Engineer: A tyrosine sits in a loop just past the hydrophobic first helix of our target, outer membrane protein H from Flavobacteriia.

The target sequence is: MKKLLFIIAVSVAGLGYAQTPQITDAQLENSRVISEKNDKLNAIVDQKVDQIMTLGNVDAKRRGELLELVHEKETQTLSVKRENLSDIAMQSKINDIRDSFETKLKAFLGEEKYAMVKNAISPK

The starting minibinder, 85 residues long, is: SEEEAAAEIAEIDLLRQQITVNSRQVIKNVKSGKPDLRLILGTIATTKEALELAQKYPKFAKQAEALKTLLKALKEVYKKAAANQ

Analyst: That is target Y17, which meets binder helix 1. The structures and every effect on binding here are computational judgments from a model of the interface, not measurements.

Engineer: The first candidate mutates the binder with Q17→F + V30→F + L41→Y + Y78→N. What do the original residues touch, and how does it fare?

Analyst: Q17 hydrogen-bonds to target Y17, V30 meets target M1 and L5, L41 covers target L67, E68 and H71, and Y78 bonds to target G64's backbone. The set is predicted to be damaging. No reliable pose emerges, so contacts cannot explain why.

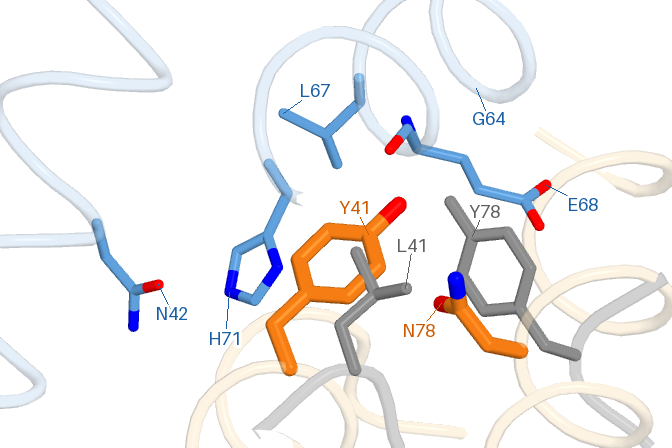
L41→Y + Y78→N near target G64, L67, E68 and H71, with old side chains gray, new ones orange and target residues blue. These views use one predicted model apiece and draw its polar contacts as dashes; a bond that most other predictions lack is treated as absent in the text.

Engineer: What about Q18→E, on helix 1?

Analyst: Q18 grazes target N30 and I34. The prediction is neutral. Glutamate only brushes I34, probably too lightly to matter.

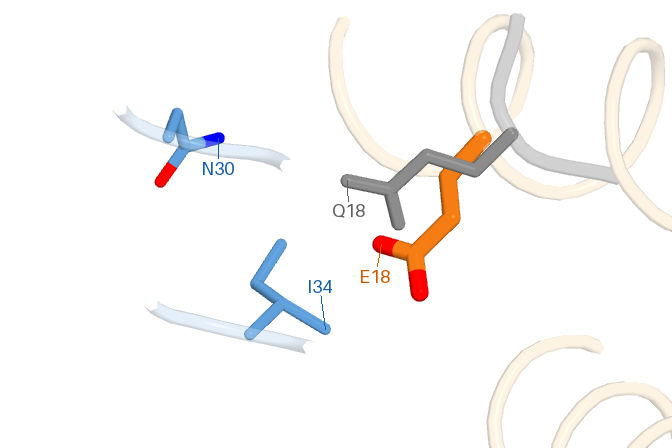
Q18→E beside target N30 and I34.

Engineer: And L14→F, a turn away?

Analyst: L14 scarcely reaches target N30, and its replacement is predicted to be tolerated. The ring rests on target I34, while binder I27 loses target L5, perhaps an even trade.

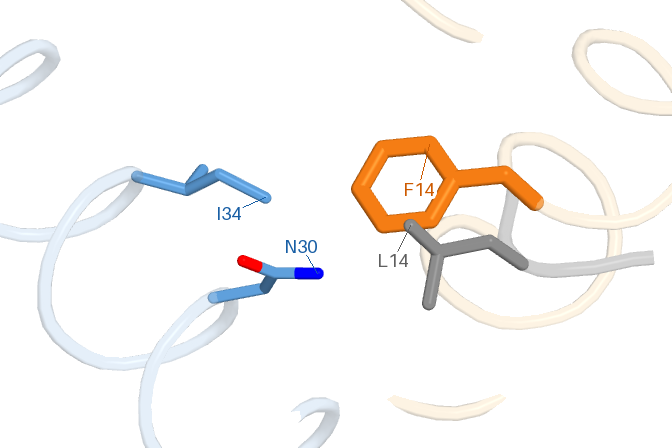
L14→F beside target N30 and I34.

Engineer: How does Q17→S + Y78→H do?

Analyst: It replaces the hydrogen-bond partners of target Y17 and G64, and is predicted to be damaging. Serine makes no lasting contact, histidine keeps only target E68, and binder K48 loses its salt bridge to target E72. The missing polar bonds may be responsible, though neither mutation is isolated.

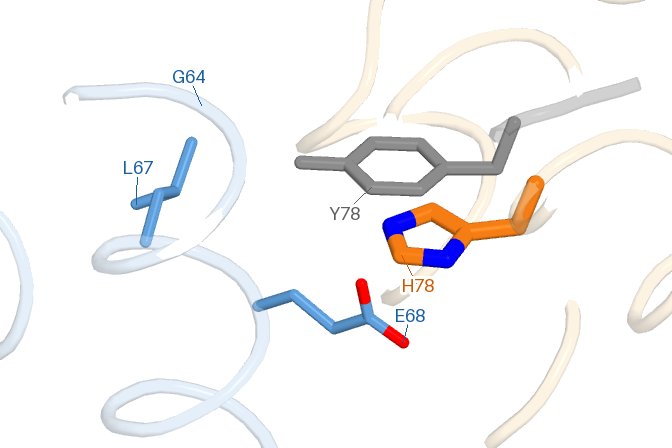
Y78→H with target G64, L67 and E68.

Engineer: Next is L14→Y + L70→V.

Analyst: L14 skims target N30, while L70, on helix 3, lies against target I8, S11 and V12. Predicted binding is essentially unchanged. Tyrosine reaches target I34, and valine gives up I8 but may preserve enough hydrophobic packing.

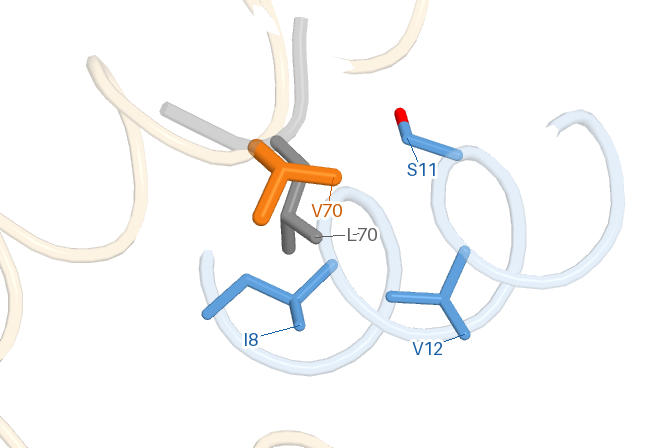
L70→V against target I8, S11 and V12.

Engineer: What happens with R16→L?

Analyst: R16 hydrogen-bonds to the backbone of target L15. Leucine is predicted to be tolerated. It nestles against target L15 and Y17, which plausibly offsets the lost bond.

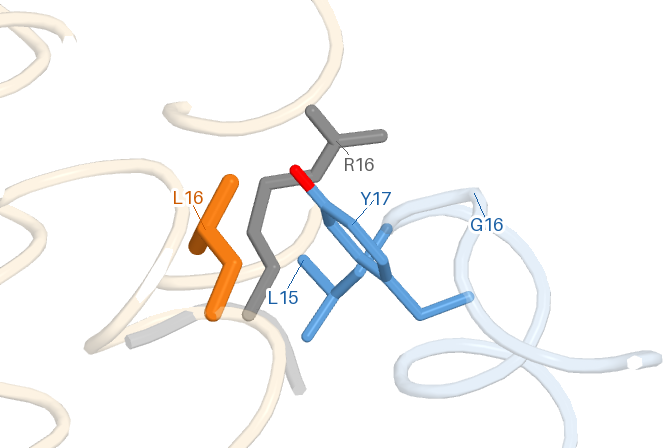
R16→L near target L15 and Y17.

Engineer: Consider L14→F + Q17→M + A66→L + L70→K.

Analyst: In order, the originals sit by target N30, Y17, G14 and the I8 patch. This candidate is predicted to be damaging. F14 and L66 make glancing contact, M17 shifts to target P21 and Q27, and K70 bonds to target I8's backbone. A charge against that greasy helix may be costly, but the blame cannot be separated.

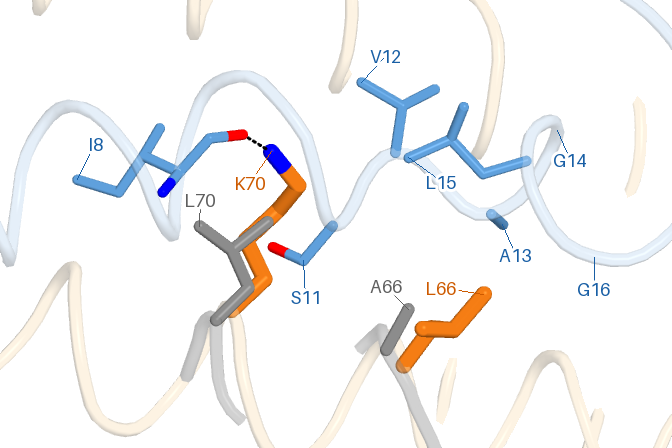
L70→K + A66→L along target I8, S11, V12 and G14.

Engineer: And R16→L + K31→E + A66→P + K80→E?

Analyst: R16 bonds to target L15, A66 touches target G14, and the lysines lean on target M1, L4 and L5. The predicted effect is neutral, so the start remains the incumbent. L16 adds target Y17 and P66 adds target S11, possibly balancing the glutamates' reduced contact.

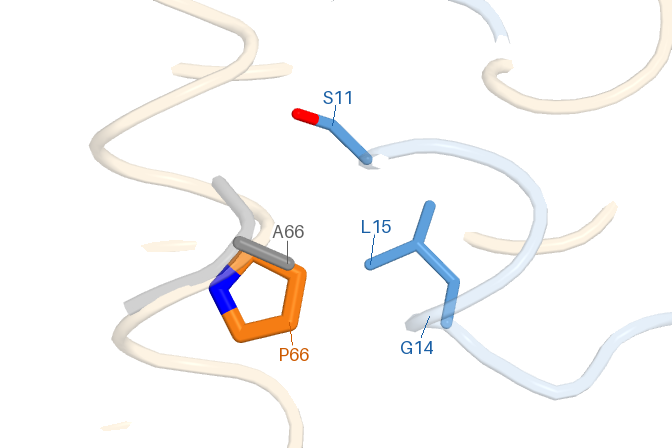
A66→P near target S11, G14 and L15.

Engineer: What about R38→Y, on helix 2?

Analyst: R38 touches target N42 and forms a salt bridge with target D46, but lies near the positive target R63. The mutation is predicted to be advantageous and gives a new incumbent. Tyrosine hydrogen-bonds to D46 and fits against target N42, V45, L67 and H71. It probably relieves repulsion while adding packing and keeping a polar link.

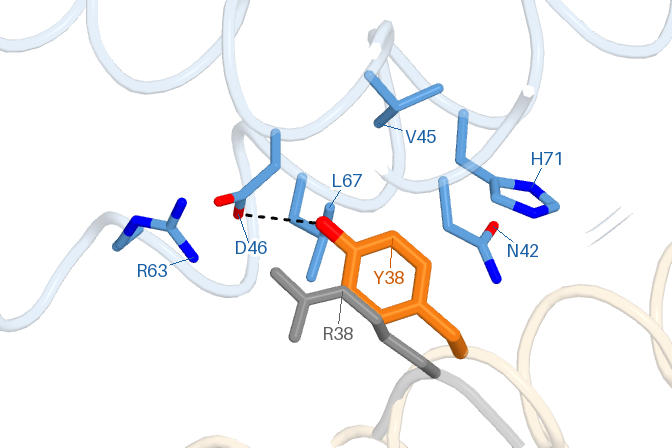
R38→Y among target N42, V45, D46, R63, L67 and H71.

Engineer: With Y38 carried forward, how is K80→I?

Analyst: K80 lies on target M1 and L4. Isoleucine is predicted to be tolerated, but is not kept. It touches only M1, suggesting an undemanding edge position.

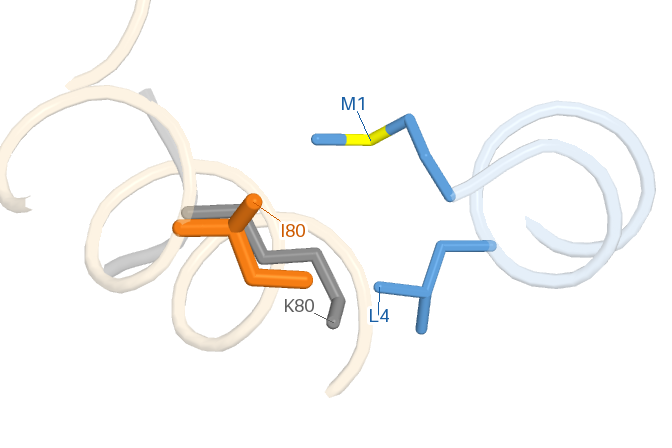
K80→I beside target M1 and L4.

Engineer: Next comes S23→Y + L41→H + L70→N + Y78→K.

Analyst: S23 grazes target I8 and V12, where L70 packs, while L41 and Y78 hold the target helix around E68. The combination is predicted to be severely damaging. No dependable pose remains to inspect, but polar replacements may spoil both patches at once.

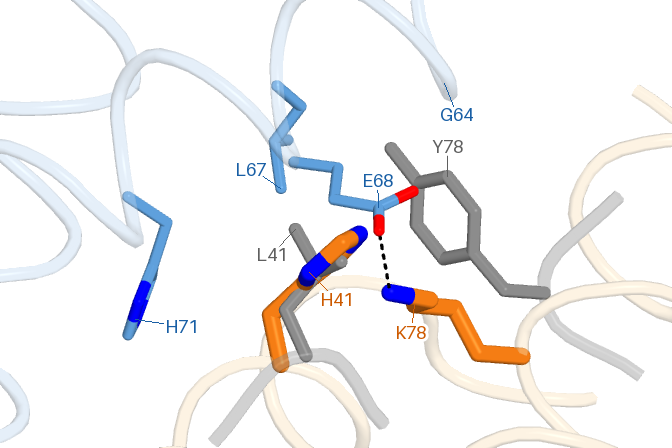
L41→H + Y78→K with target G64, L67, E68 and H71.

Engineer: How about R16→V + T20→L + V30→W + K80→W?

Analyst: R16 bonds to target L15, T20 meets target V12, and V30 and K80 flank target M1. The prediction is neutral, and the incumbent stays. V16 and L20 both contact target L15 and Y17, though binder I19 loses L15. The tryptophans find no new partners, so their bulk seems to add little.

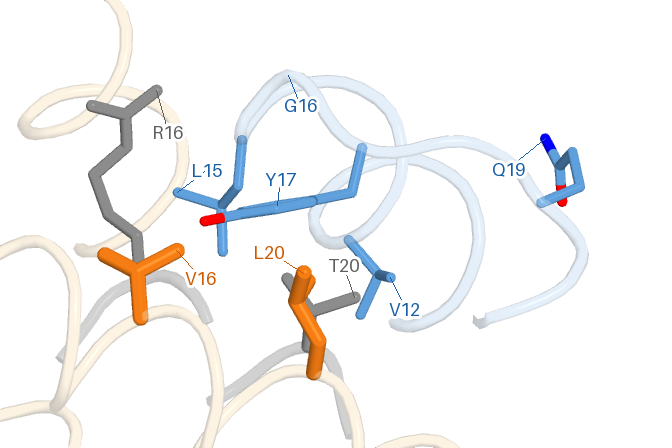
T20→L + R16→V near target V12, L15 and Y17.

Engineer: And Q17→M + Q18→H?

Analyst: In the incumbent, Q17 rests on target Y17 and Q18 has no stable partner. Predicted to be advantageous, this pair is carried forward. Methionine spans target Y17, Q27 and S31, and histidine meets target I34. Together they appear to extend the interface along that target helix.

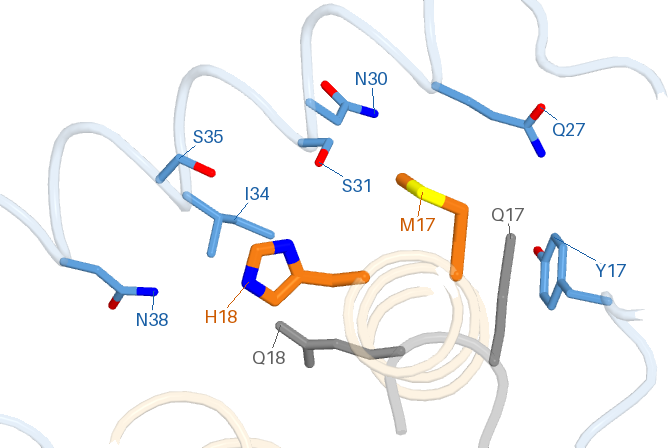
Q17→M + Q18→H with target Y17, Q27, S31 and I34.

Engineer: What of R16→L + V21→I + E52→K + E76→I?

Analyst: R16 engages target L15 and Y17, V21 skims target I23, E52 has no steady partner, and E76 touches target L4. The set is predicted to be advantageous and becomes the incumbent. I21 settles onto target I23 and I76 onto target L4, while L16 and K52 make only faint contact. Binder K79 gains a salt bridge to target E68. Better hydrophobic matching may help, but no single mutation earns the credit.

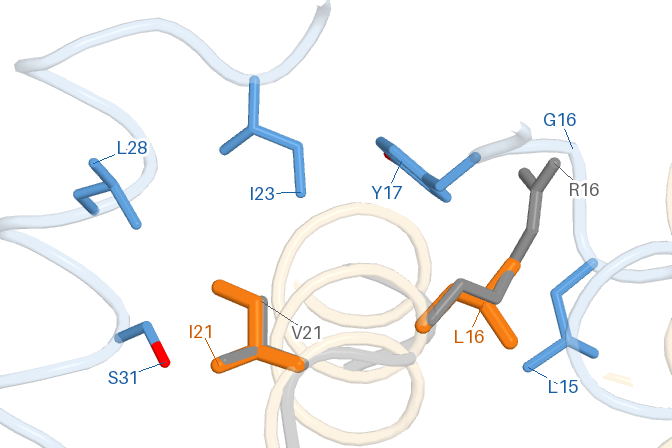
R16→L + V21→I near target L15, Y17 and I23.

Engineer: What does the reversion M17→Q do?

Analyst: M17 now touches target Y17, I23, Q27 and S31. Reverting is predicted to be tolerated, though methionine stays. Glutamine retains Y17 and Q27. Since methionine is dispensable here, binder H18 may account for more of that pair's gain.

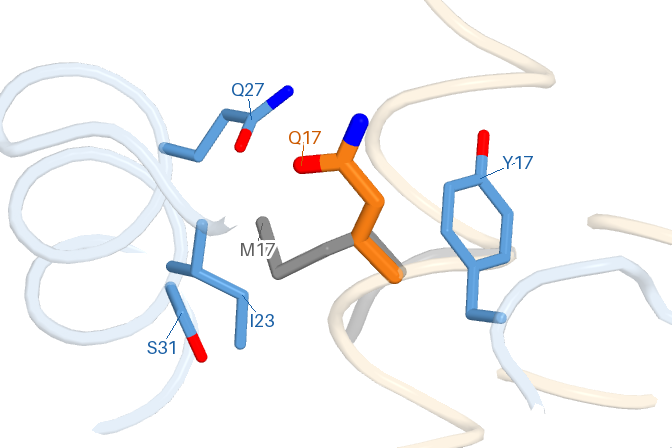
M17→Q among target Y17, I23, Q27 and S31.

Engineer: Consider H18→E + R24→L + A66→N + V77→L.

Analyst: H18 hydrogen-bonds to target S31, and R24 to target Y17's backbone. A66 meets target G14, and V77 meets target M1 and L4. The predicted effect is damaging. E18 keeps only target I34 and L24 disengages, although N66 bonds to target G14 and L77 adds target L5 and I8. The lost hydrogen bonds plausibly outweigh those additions.

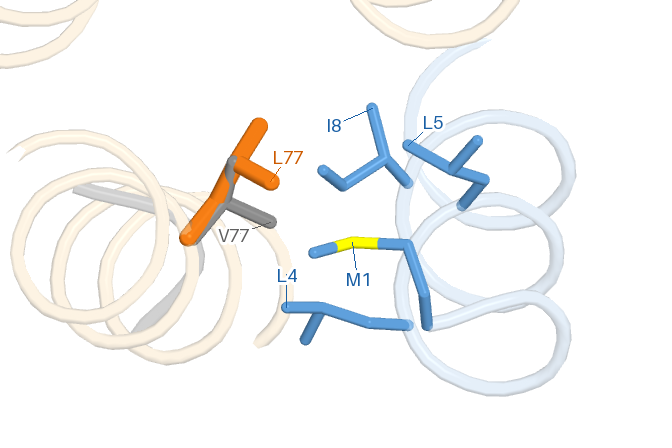
V77→L against target M1, L4, L5 and I8.

Engineer: And K31→Y?

Analyst: K31 lies against target L5. Tyrosine is predicted to be neutral and is not adopted. It merely brushes target K2 and L5, apparently finding little surface for its ring.

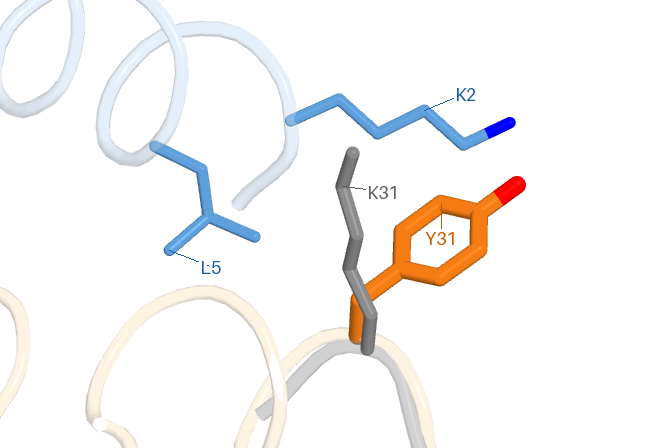
K31→Y beside target K2 and L5.

Engineer: Which design is best overall?

Analyst: The incumbent, carrying R16→L + Q17→M + Q18→H + V21→I + R38→Y + E52→K + E76→I. It is predicted to bind far better than the start, with a confidently modelled interface.

Its sequence is: SEEEAAAEIAEIDLLLMHITINSRQVIKNVKSGKPDLYLILGTIATTKEALKLAQKYPKFAKQAEALKTLLKALKIVYKKAAANQ

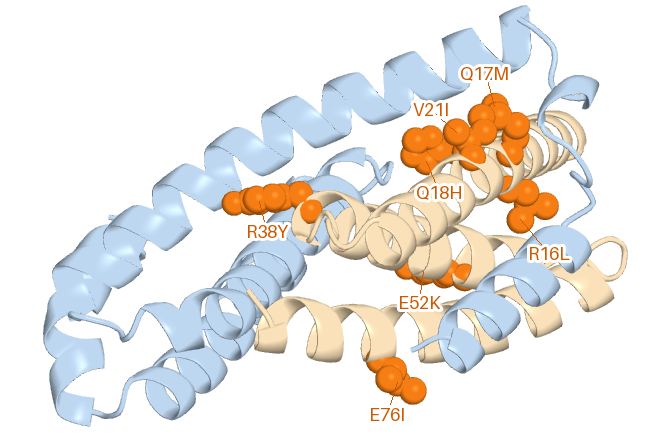
The final complex, with the target pale blue, the binder pale orange and side chains that differ from the start as orange spheres.

Engineer: So what does this target want from a binder?

Analyst: The predictions favor hydrophobic cover for the target's first helix, supplied by binder I27, V30, L70, L74, I76 and V77. Near target D46 and R63, they prefer tyrosine to arginine at binder position 38, the only gain traced to a single mutation. Binder L41 and Y78 hold the target helix around E68, supported by salt bridges from binder K48 and K79. From target Y17 to I34, the favored binder has methionine or glutamine at 17, a hydrophobic I21, and hydrogen-bonding side chains such as H18 and R24.

Binder positions 14, 16, 31 and 80 accept varied side chains, and extra bulk at 14, 31 or 80 brings no predicted gain. Avoid polar replacements at 41 and 70, losing Y78, or stripping the hydrogen bonds at 18 and 24, bearing in mind that these warnings all come from combined mutations.